Shaping an antibody Fv against Tail protein X

The binder covers a patch of helices and adjoining loops on Tail protein X from Chryseobacterium sp. 7, where charged side chains lie beside hydrophobic ones.

Target: MADTIQYITQDGERWDSISWKMYGTVREIPRLISANPQVPISERLKAGTVLVVPVLESYNLKTDKDQLPPWKQ

Starting Fv: VH: QVQLQQSGAELMKPGASVKISCKATGYNLAYHFMEWVKQRPGHGLEWIGEIFPLYDIVHYNEKFKGKATFTADKSSNTAYMQLSSLTSEDSAVYYCARLDKSGDDNVIYWGQGTSVTVSS VL: DIKMTQSPSSMYASLGERVTITCKASQDIKGLLNWFQQKPGKSPKTLIYRATTLLDGVPSRFSGSGSGQDYSLTISSLEYEDMGIYYCLQLGGLPFTFGSGTKLEIK

Here is the predicted structure of the unmutated complex.
């Protein structure tokens, strides 16, 4: 878990959509928040916010409609 | 330092509803899934479901849809589970738990349990 | 639902003995399995996170191994305080499901 990448937000992006983009699930929101303690926590992020995104080994999670991003539920 | 403190034991009549609280201290519950678990002698352990309070994301075990309802109060750092239309099958010990860990700690947390007894 | 088959259901072991408890999942859970201990009248205490990670405050005699569908919890040298019931919990798919438990007693 030592590897990370950088992600730069667009205006109004949400943690759940970033978790989905990076990991294919909304379940990794806590990991993203924990990796970025310098970022004020809000439902939406300002454009140009620089996030540290921990690299995870791929794991095959069966897609469940309950694990879809909130805007698709 | 992190603690999940649950509300006390409940003695309930059939058909009633009960609301169990789970107060988190030492972390902000809005940023983690809160899991709910039923433990009943002879029936093992069952996952009821979970809530992610920041976005009100809820996942229910299908077996408990209509029985359990999750809410959270971010200002008091407290999660709730309501059980409706109680029957003797709902007599159990119920736990809240945070089953993920943050990158900064290497600990998983369980509440102390809440006993619900439904008299027949 | 992912079925978890835990064995044995109970066991007696001697102090200092190596103890192994297993859980088999009905499908690949990608290492997303926790192990926890529960003593009578107490809340669960998680020992192993995601198959292999030993949590803080857990004695180093505990270890977890496995991948795919097959997972094991090992106590390298049993101590008296290790008595209790051990469970696995899969987090690889909803609904999350538990093993049936292994009661560990010292003879």
């Amino acid at each position: 878990m030592a590897d990370t990448i950088q992600y730069i937000t667009q205006d109004g992006e949400r943690w759940d959509s970033i978790s989905w983009k990076m990991y294919g699930t909304v379940r990794e929101i806590p990991r993203l928040i924990s990796a970025n303690p310098q970022v004020p926590i809000s439902e939406r992020l300002k454009a140009g916010t620089v996030l540290v995104v921990p690299v995870l080994e791929s794991y095959n999670l069966k897609t469940d409609k309950d694990q879809l991003p909130p805007w698709k539920q | 330092q992190v603690q999940l403190q649950q509300s006390g034991a409940e003695l309930m009549k059939p058909g009633a509803s009960v609301k169990i609280s789970c107060k988190a201290t030492g972390y902000n519950l809005a940023y983690h899934f809160m899991e709910w678990v039923k433990q009943r002698p002879g029936h093992g352990l069952e996952w009821i479901g979970e809530i992610f309070p920041l976005y009100d994301i809820v996942h229910y075990n299908e077996k408990f849809k209509g029985k359990a309802t999750f809410t959270a109060d971010k200002s008091s750092n407290t999660a709730y589970m309501q059980l409706s239309s109680l029957t003797s099958e709902d007599s159990a010990v119920y736990y809240c738990a945070r089953l993920d860990k943050s990158g900064d700690d290497n600990v998983i947390y369980w509440g102390q349990g809440t006993s619900v007894t439904v008299s027949s | 639902d992912i079925k978890m088959t835990q064995s044995p259901s109970s066991m007696y072991a001697s102090l200092g003995e190596r103890v192994t408890i297993t859980c088999k999942a009905s499908q690949d859970i990608k290492g997303l399995l926790n192990w926890f201990q529960q003593k009578p009248g107490k809340s669960p205490k998680t020992l192993i996170y995601r198959a292999t990670t030993l949590l803080d405050g857990v004695p180093s005699r505990f270890s977890g191994s496995g991948s795919g569908q097959d997972y094991s919890l090992t106590i390298s040298s049993l101590e008296y305080e290790d008595m209790g019931i051990y469970y696995c919990l899969q987090l690889g798919g909803l609904p999350f499901t538990f093993g049936s438990g292994t009661k560990l007693e010292i003879k």

All structures and binding outcomes here are predictions drawn from modelled interfaces, not measurements. Binder residues are marked HC (heavy chain) or LC (light chain), numbered sequentially along each chain; unmarked residues are the target's. Each round is compared with the reference, the best design so far.

1. Q: Would you expect HC F52W with HC S102M to destabilise the complex? A: Yes, it is predicted to be less stable. HC Phe52 in CDR-H2 rests against Ile29 and Pro30, while HC Ser102 in CDR-H3 grazes Ser34. The variant cannot be placed reliably, so crowding by either larger side chain is only a guess. The reference stays.

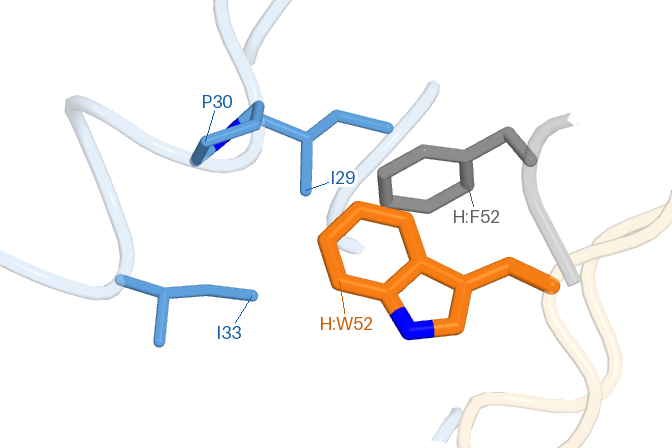
HC F52W near Ile29, Pro30 and Ile33, with the old side chain gray, the new one orange and target residues blue. These views use one predicted model apiece and draw its polar contacts as dashes; a bond that most other predictions lack is treated as absent in the text.

2. Q: Is HC Y31F worth synthesizing for tighter binding? A: Probably not; predicted binding is about the same. Both rings at this CDR-H1 position lie against Ile33 and Ile41, suggesting that the hydroxyl adds little on this hydrophobic spot. LC Lys30 leaves Tyr59, and the substitution is not kept.

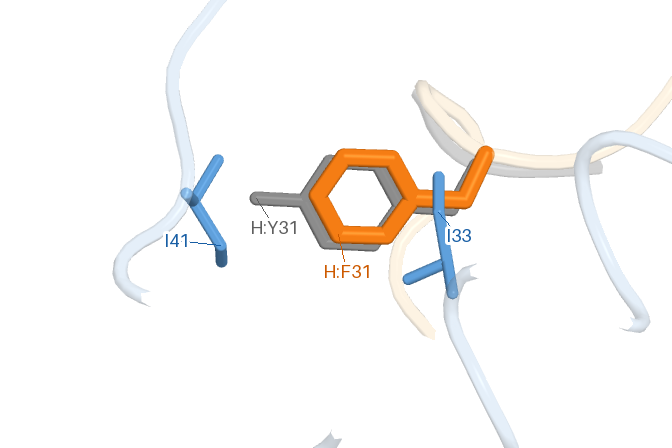
HC Y31F beside Ile33 and Ile41.

3. Q: Does HC Y31T reduce affinity? A: No, predicted affinity rises sharply. Threonine still meets Ile33 and Ile41, while HC His32 and HC Ser102 settle against Pro30 and the light chain releases Tyr59. A compact side chain may let the heavy-chain loops sit closer to the helix. This becomes the reference.

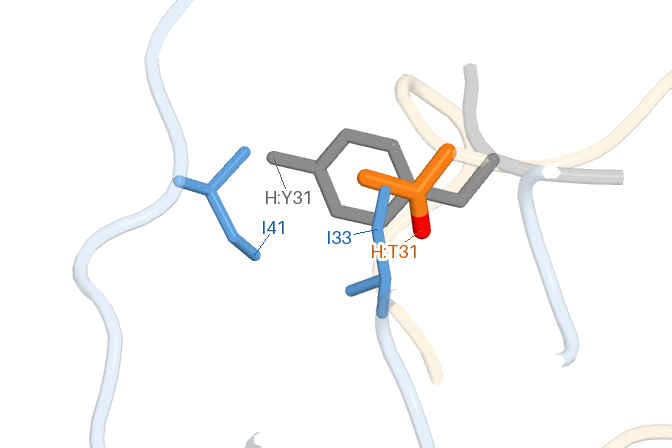
HC Y31T beside Ile33 and Ile41.

4. Q: Say we engineer in LC D28Q and LC R50S. Gain, loss or no real change? A: No real change is predicted. LC position 28 in CDR-L1 makes no lasting contact either way. In CDR-L2, serine gives up LC Arg50's salt bridge to Glu28 but also ends its closeness to the like-charged Arg31, effects that may cancel. Neither is kept.

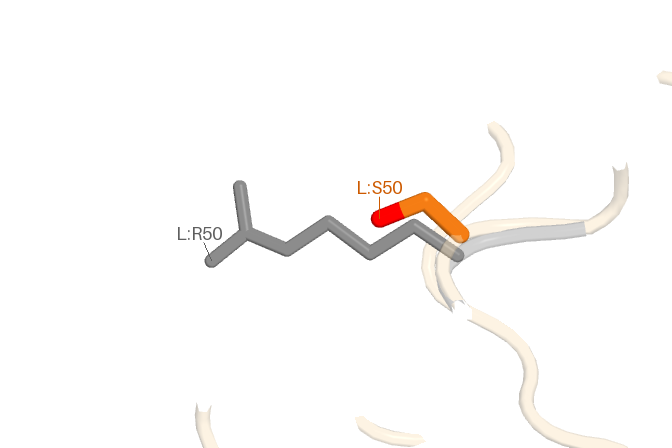
LC R50S, with the old binder overlaid on the new pose and no target residue near enough to draw.

5. Q: Could you tell me whether HC K101N with HC S102T improves affinity? A: Yes, predicted affinity improves. HC Lys101 has no stable partner, whereas the asparagine's backbone hydrogen-bonds to Arg31. Threonine's extra methyl may help it extend serine's Pro30 contact to Arg31 and Ser34, and HC Asp100 also meets Pro30. Both CDR-H3 substitutions enter the reference, their shares unresolved.

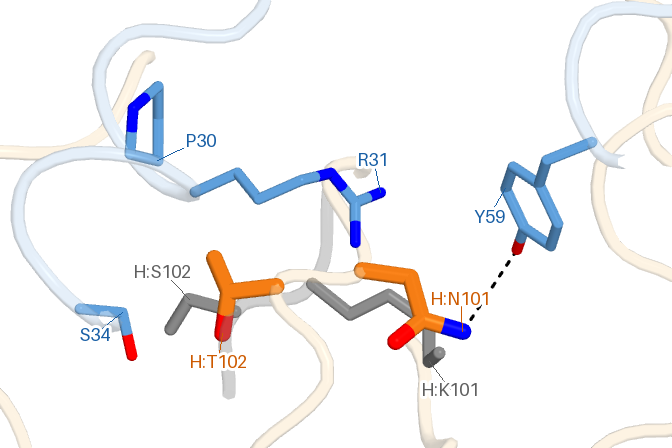
HC K101N and HC S102T near Pro30, Arg31, Ser34 and Tyr59.

6. Q: Is binding lost with HC L54W and HC D105G? A: Yes, modelled binding declines steeply. In CDR-H2, HC Leu54 leans on Glu43; tryptophan spreads across Ile41, Ser42 and Glu43. HC position 105 in CDR-H3 stays unengaged. The binder shifts, and despite new hydrogen bonds, HC His32 and HC Asp100 leave Pro30. The bulky ring may be responsible, but so may a loosened CDR-H3. The reference stands.

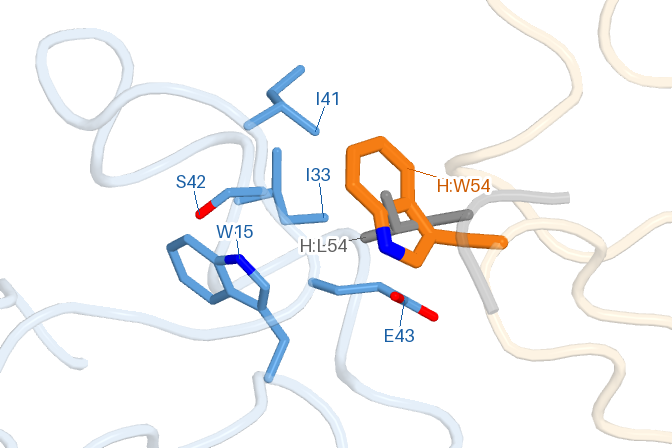
HC L54W near Ile41, Ser42 and Glu43.

7. Q: Would you expect HC T31Y with LC G31N to destabilise the complex? A: Yes, the prediction is a large loss of stability. Tyrosine touches Ile33 and Ile41 just as threonine does, and LC position 31 in CDR-L1 stays clear of the target, so the contacts offer no explanation. The loss fits a reversal of round 3, though the asparagine may contribute. Both are dropped.

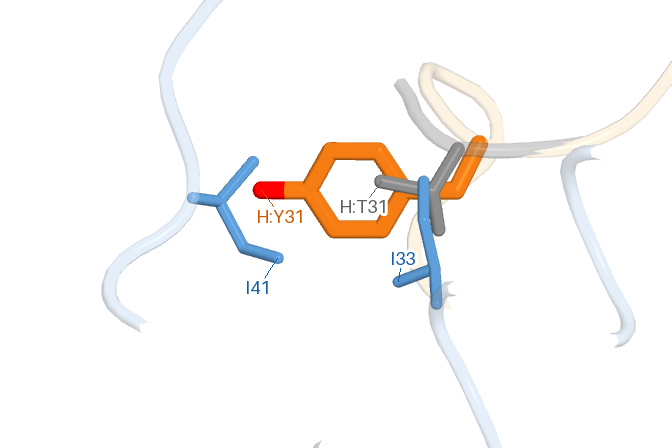
HC T31Y beside Ile33 and Ile41.

8. Q: For tighter binding, is HC Y55S with HC D100G worth making? A: No, it is predicted to bind far worse. HC Tyr55 in CDR-H2 nestles among Arg14, Trp15, Asp16, Ile29 and Glu43, hydrogen-bonding to the backbones of Trp15 and Glu43. Serine offers only a bond from its backbone to Arg14. Glycine gives up HC Asp100's contact with Pro30, and the pose moves. Emptying the tyrosine's niche is a plausible cause, although the pair cannot be separated. Neither is retained.

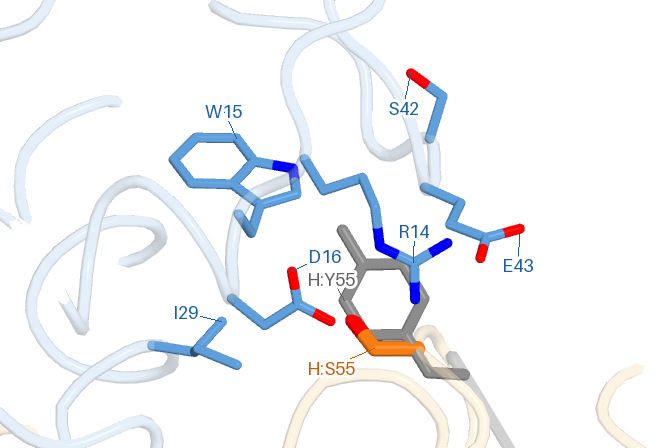
HC Y55S among Arg14, Trp15, Asp16, Ile29 and Glu43.

9. Q: Do HC T31D and HC L54V reduce affinity? A: Yes, predicted affinity falls greatly. The reference residues touch Ile33, Ile41 and Glu43, but the variant yields no trustworthy arrangement to compare. A carboxylate would be expected to suit two isoleucines poorly, and valine has less reach than leucine. The reference is unchanged.

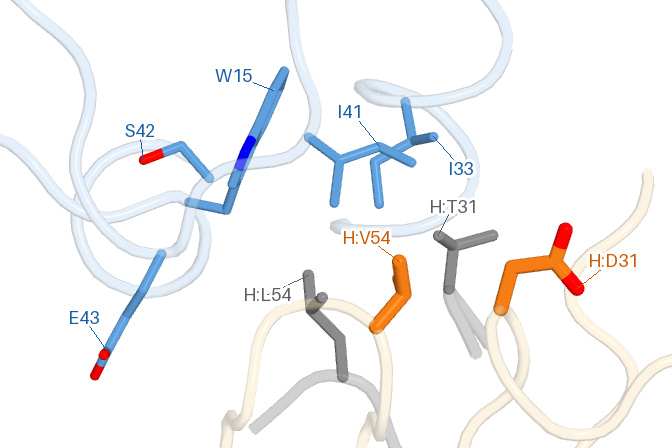
HC T31D and HC L54V near Ile33, Ile41 and Glu43.

10. Q: Say we introduce HC L54I and HC T102V. Gain, loss or no real change? A: A large predicted loss. Isoleucine touches Ser42 instead of Glu43. Valine, shaped like threonine but lacking its hydroxyl, keeps Pro30 and Arg31 and loses Ser34. Hydrogen bonds from HC Asn101 to Arg31 and HC Asp104 to Ser34 also vanish, suggesting that even conservative swaps can disturb this fit. Both are discarded.

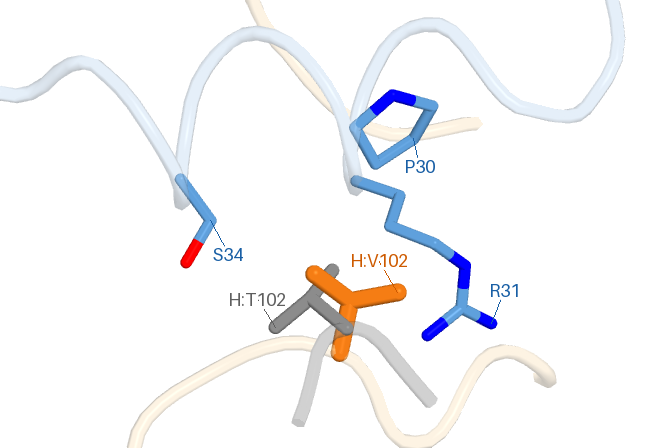
HC T102V near Pro30, Arg31 and Ser34.

11. Q: Might I ask whether HC F33W with HC D105K improves affinity? A: Yes, the model shows an improvement. In CDR-H1, HC Phe33 touches only Arg27; the broader tryptophan covers Val26, Arg27 and Pro30 and hydrogen-bonds to Arg27's backbone. HC Lys105 bonds to Arg31 through its own backbone, where the aspartate had no steady partner. As the pose shifts, HC His32 and HC Asp100 leave Pro30, HC Asn101 engages Pro30 and Arg27's backbone, and HC Gly103 bonds to Arg31. The pair joins the reference, with neither tested alone.

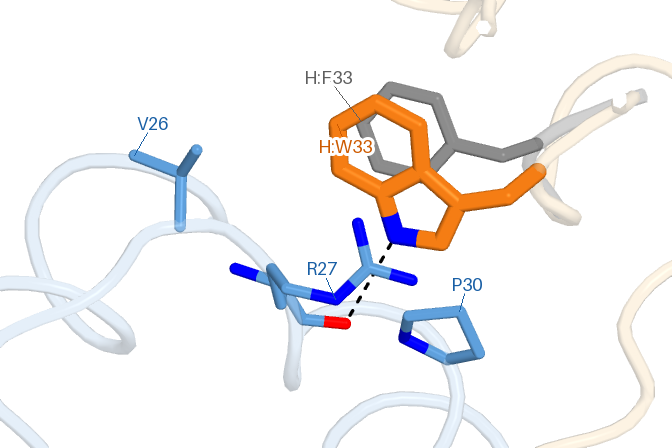
HC F33W against Val26, Arg27 and Pro30.

12. Q: Is binding lost with HC L54K? A: Yes, predicted binding drops heavily. Lysine might seem a natural partner for Glu43, yet it forms no salt bridge and lies against Ile41 instead. HC His59 picks up Arg27 without making up the difference. This lone substitution suggests that leucine's shape and nonpolar character matter more here than an opposite charge. Leucine stays.

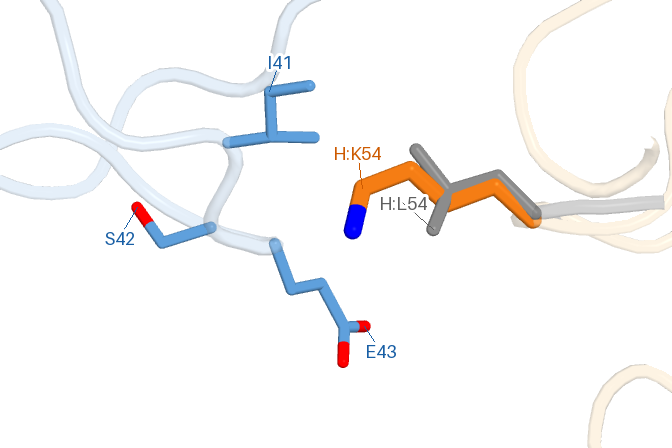
HC L54K near Ile41, Ser42 and Glu43, with the old binder overlaid on the new pose.

13. Q: Would you expect HC W33Y with HC T102I to destabilise the complex? A: Yes, it is likely much less stable in the model. Tyrosine keeps only Pro30, giving up Val26 and Arg27, including the backbone hydrogen bond. Isoleucine also keeps Pro30 but leaves Ser34, and HC Asn101 loses its hold on Arg27, Pro30 and Arg31. These neighbouring contacts appear to support one another. The reference holds.

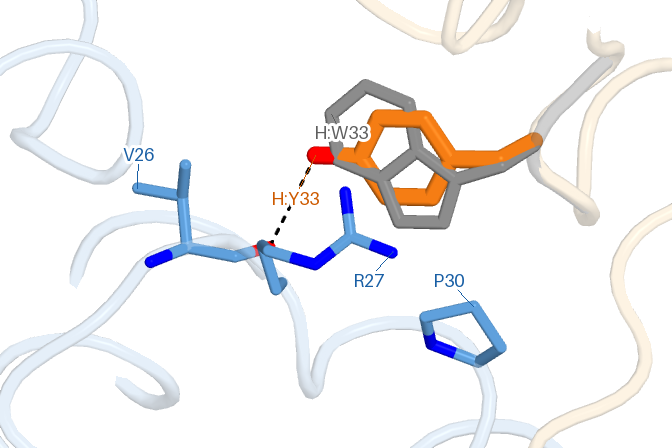
HC W33Y near Val26, Arg27 and Pro30, with the old binder overlaid on the new pose.

14. Q: Is HC L54E with HC T102V worth synthesizing for a tighter binder? A: No, its predicted binding is much weaker. Glutamate lies on Ile41 rather than Glu43, whose like charge may repel it. Valine preserves threonine's contacts with Pro30 and Ser34, but HC Asn101 slips off Pro30. A new salt bridge between HC Glu35 and Arg27 does not rescue the pair, which is set aside.

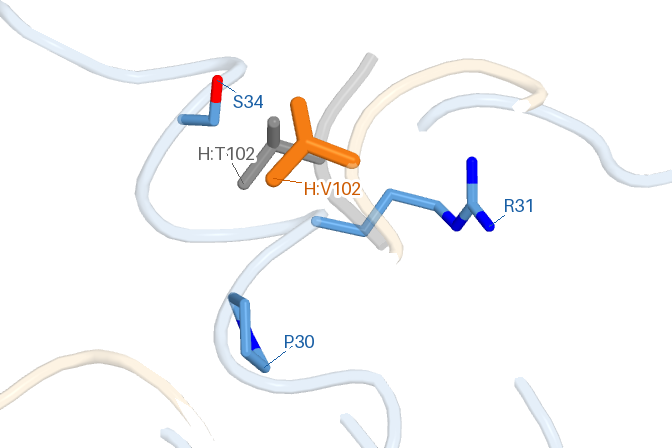
HC T102V beside Pro30, Arg31 and Ser34.

15. Q: Does HC T31N reduce affinity? A: Yes, computed affinity decreases. Threonine sits against Ile33 and Ile41, whereas asparagine only skims them and Pro30; HC His59 gains Arg27. Being small is apparently not enough, and threonine's methyl probably suits the isoleucines better than a polar amide does. Threonine remains.

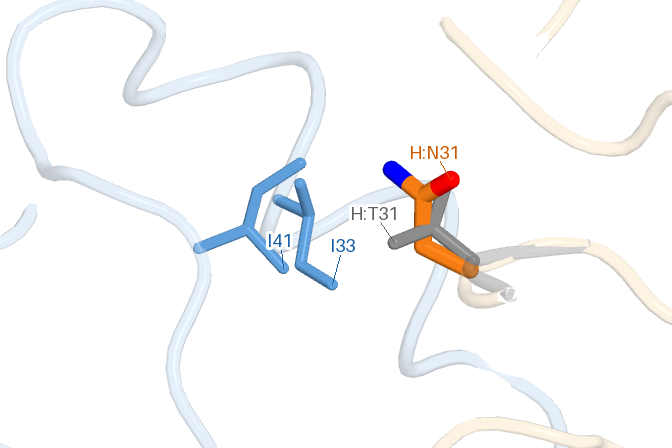
HC T31N near Ile33 and Ile41, with the old binder overlaid on the new pose.

16. Q: Say we build in HC F52N and LC F96I. Gain, loss or no real change? A: The model shows no real change. Asparagine trades the ring's packing on Ile29 and Pro30 for a faint touch of Ile29, and isoleucine in CDR-L3 gives up a marginal contact with Arg27. HC Leu54 leaves Glu43 while HC His59 meets Arg27. The contacts do not explain why so little is lost. Neither substitution is adopted.

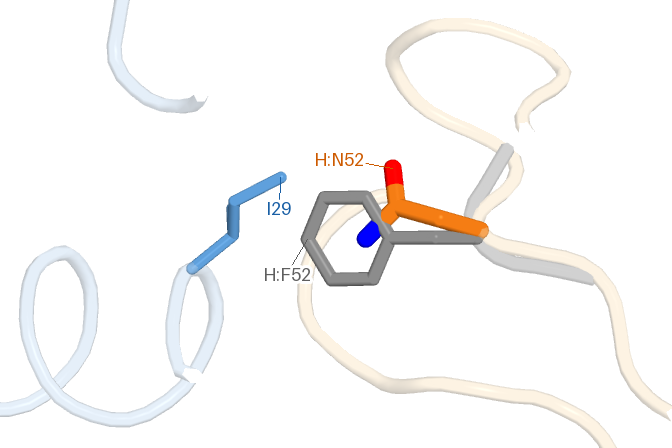
HC F52N near Ile29, with the old binder overlaid on the new pose.

17. Q: Could you say whether HC N101R with LC K30N improves affinity? A: No, predicted affinity drops sharply. Arginine keeps the bond to Arg27's backbone and adds a salt bridge to Glu28 and a hydrogen bond to Tyr59. However, it loses asparagine's contacts with Pro30 and Arg31 and brings positive charge near Arg27, which may outweigh those gains. LC Asn30 bonds to the backbone of Ser58, which lysine only brushes. Both are left out.

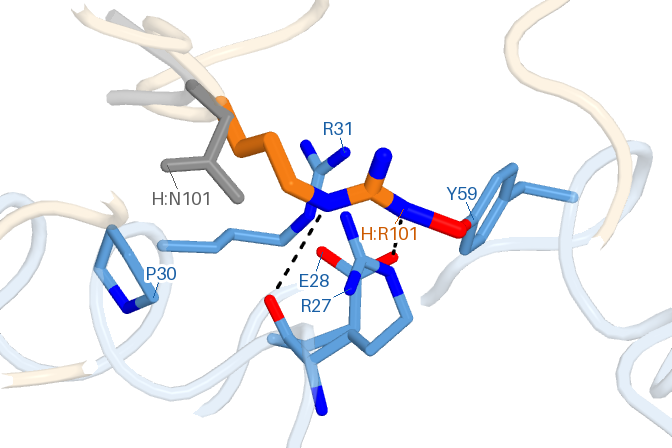
HC N101R among Arg27, Glu28, Pro30, Arg31 and Tyr59.

18. Q: Is binding lost with HC Y55H and HC G103I? A: Yes, a large decline is predicted. Histidine hydrogen-bonds to Arg14 and the backbones of Trp15 and Asp16, but loses tyrosine's contact with Ile29 and its bond to Glu43's backbone. Isoleucine keeps glycine's backbone bond to Arg31, adds one to Ser34, and touches Ala35 and Pro54. The shorter ring may fill its niche less well, or CDR-H3 may need glycine's flexibility. The reference stays.

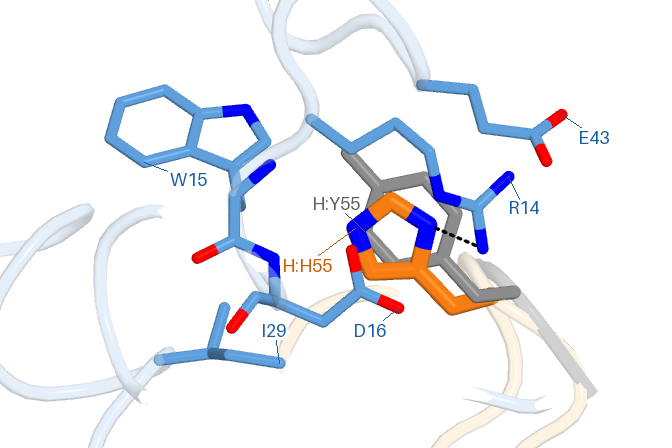
HC Y55H among Arg14, Trp15, Asp16, Ile29 and Glu43, with the old binder overlaid on the new pose.

The best design is the one from round 11, carrying HC Y31T, F33W, K101N, S102T and D105K. It has a confidently modelled interface and is predicted to bind far better than the start.

Final Fv: VH: QVQLQQSGAELMKPGASVKISCKATGYNLATHWMEWVKQRPGHGLEWIGEIFPLYDIVHYNEKFKGKATFTADKSSNTAYMQLSSLTSEDSAVYYCARLDNTGDKNVIYWGQGTSVTVSS VL: DIKMTQSPSSMYASLGERVTITCKASQDIKGLLNWFQQKPGKSPKTLIYRATTLLDGVPSRFSGSGSGQDYSLTISSLEYEDMGIYYCLQLGGLPFTFGSGTKLEIK

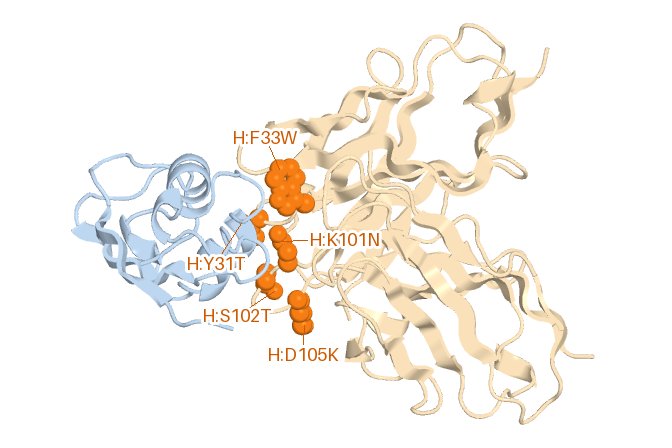
The final complex, with the target pale blue, the binder pale orange and side chains that differ from the start as orange spheres.

For this target, the predictions favor an interface carried by the heavy chain. The clearest preferences are compact HC Thr31 against Ile33 and Ile41, and nonpolar HC Leu54 beside Glu43. Evidence from paired substitutions supports broad, hydrogen-bonding HC Trp33 over Val26, Arg27 and Pro30, and HC Tyr55 in the niche around Trp15. In CDR-H3, it supports small polar HC Asn101 and HC Thr102 on Pro30, with the backbones of HC Asn101, HC Gly103 and HC Lys105 bonding to Arg31. HC Glu50 pairs with Arg27, though it is never varied, while HC Phe52 and the light chain appear less critical.

The predictions argue against an aromatic ring or amide at HC 31 and against replacing HC Leu54. More tentatively, they disfavor smaller side chains at HC 33 or HC 55, arginine at HC 101 and purely hydrophobic residues at HC 102. Additional salt bridges or hydrogen bonds do not by themselves signal a better fit.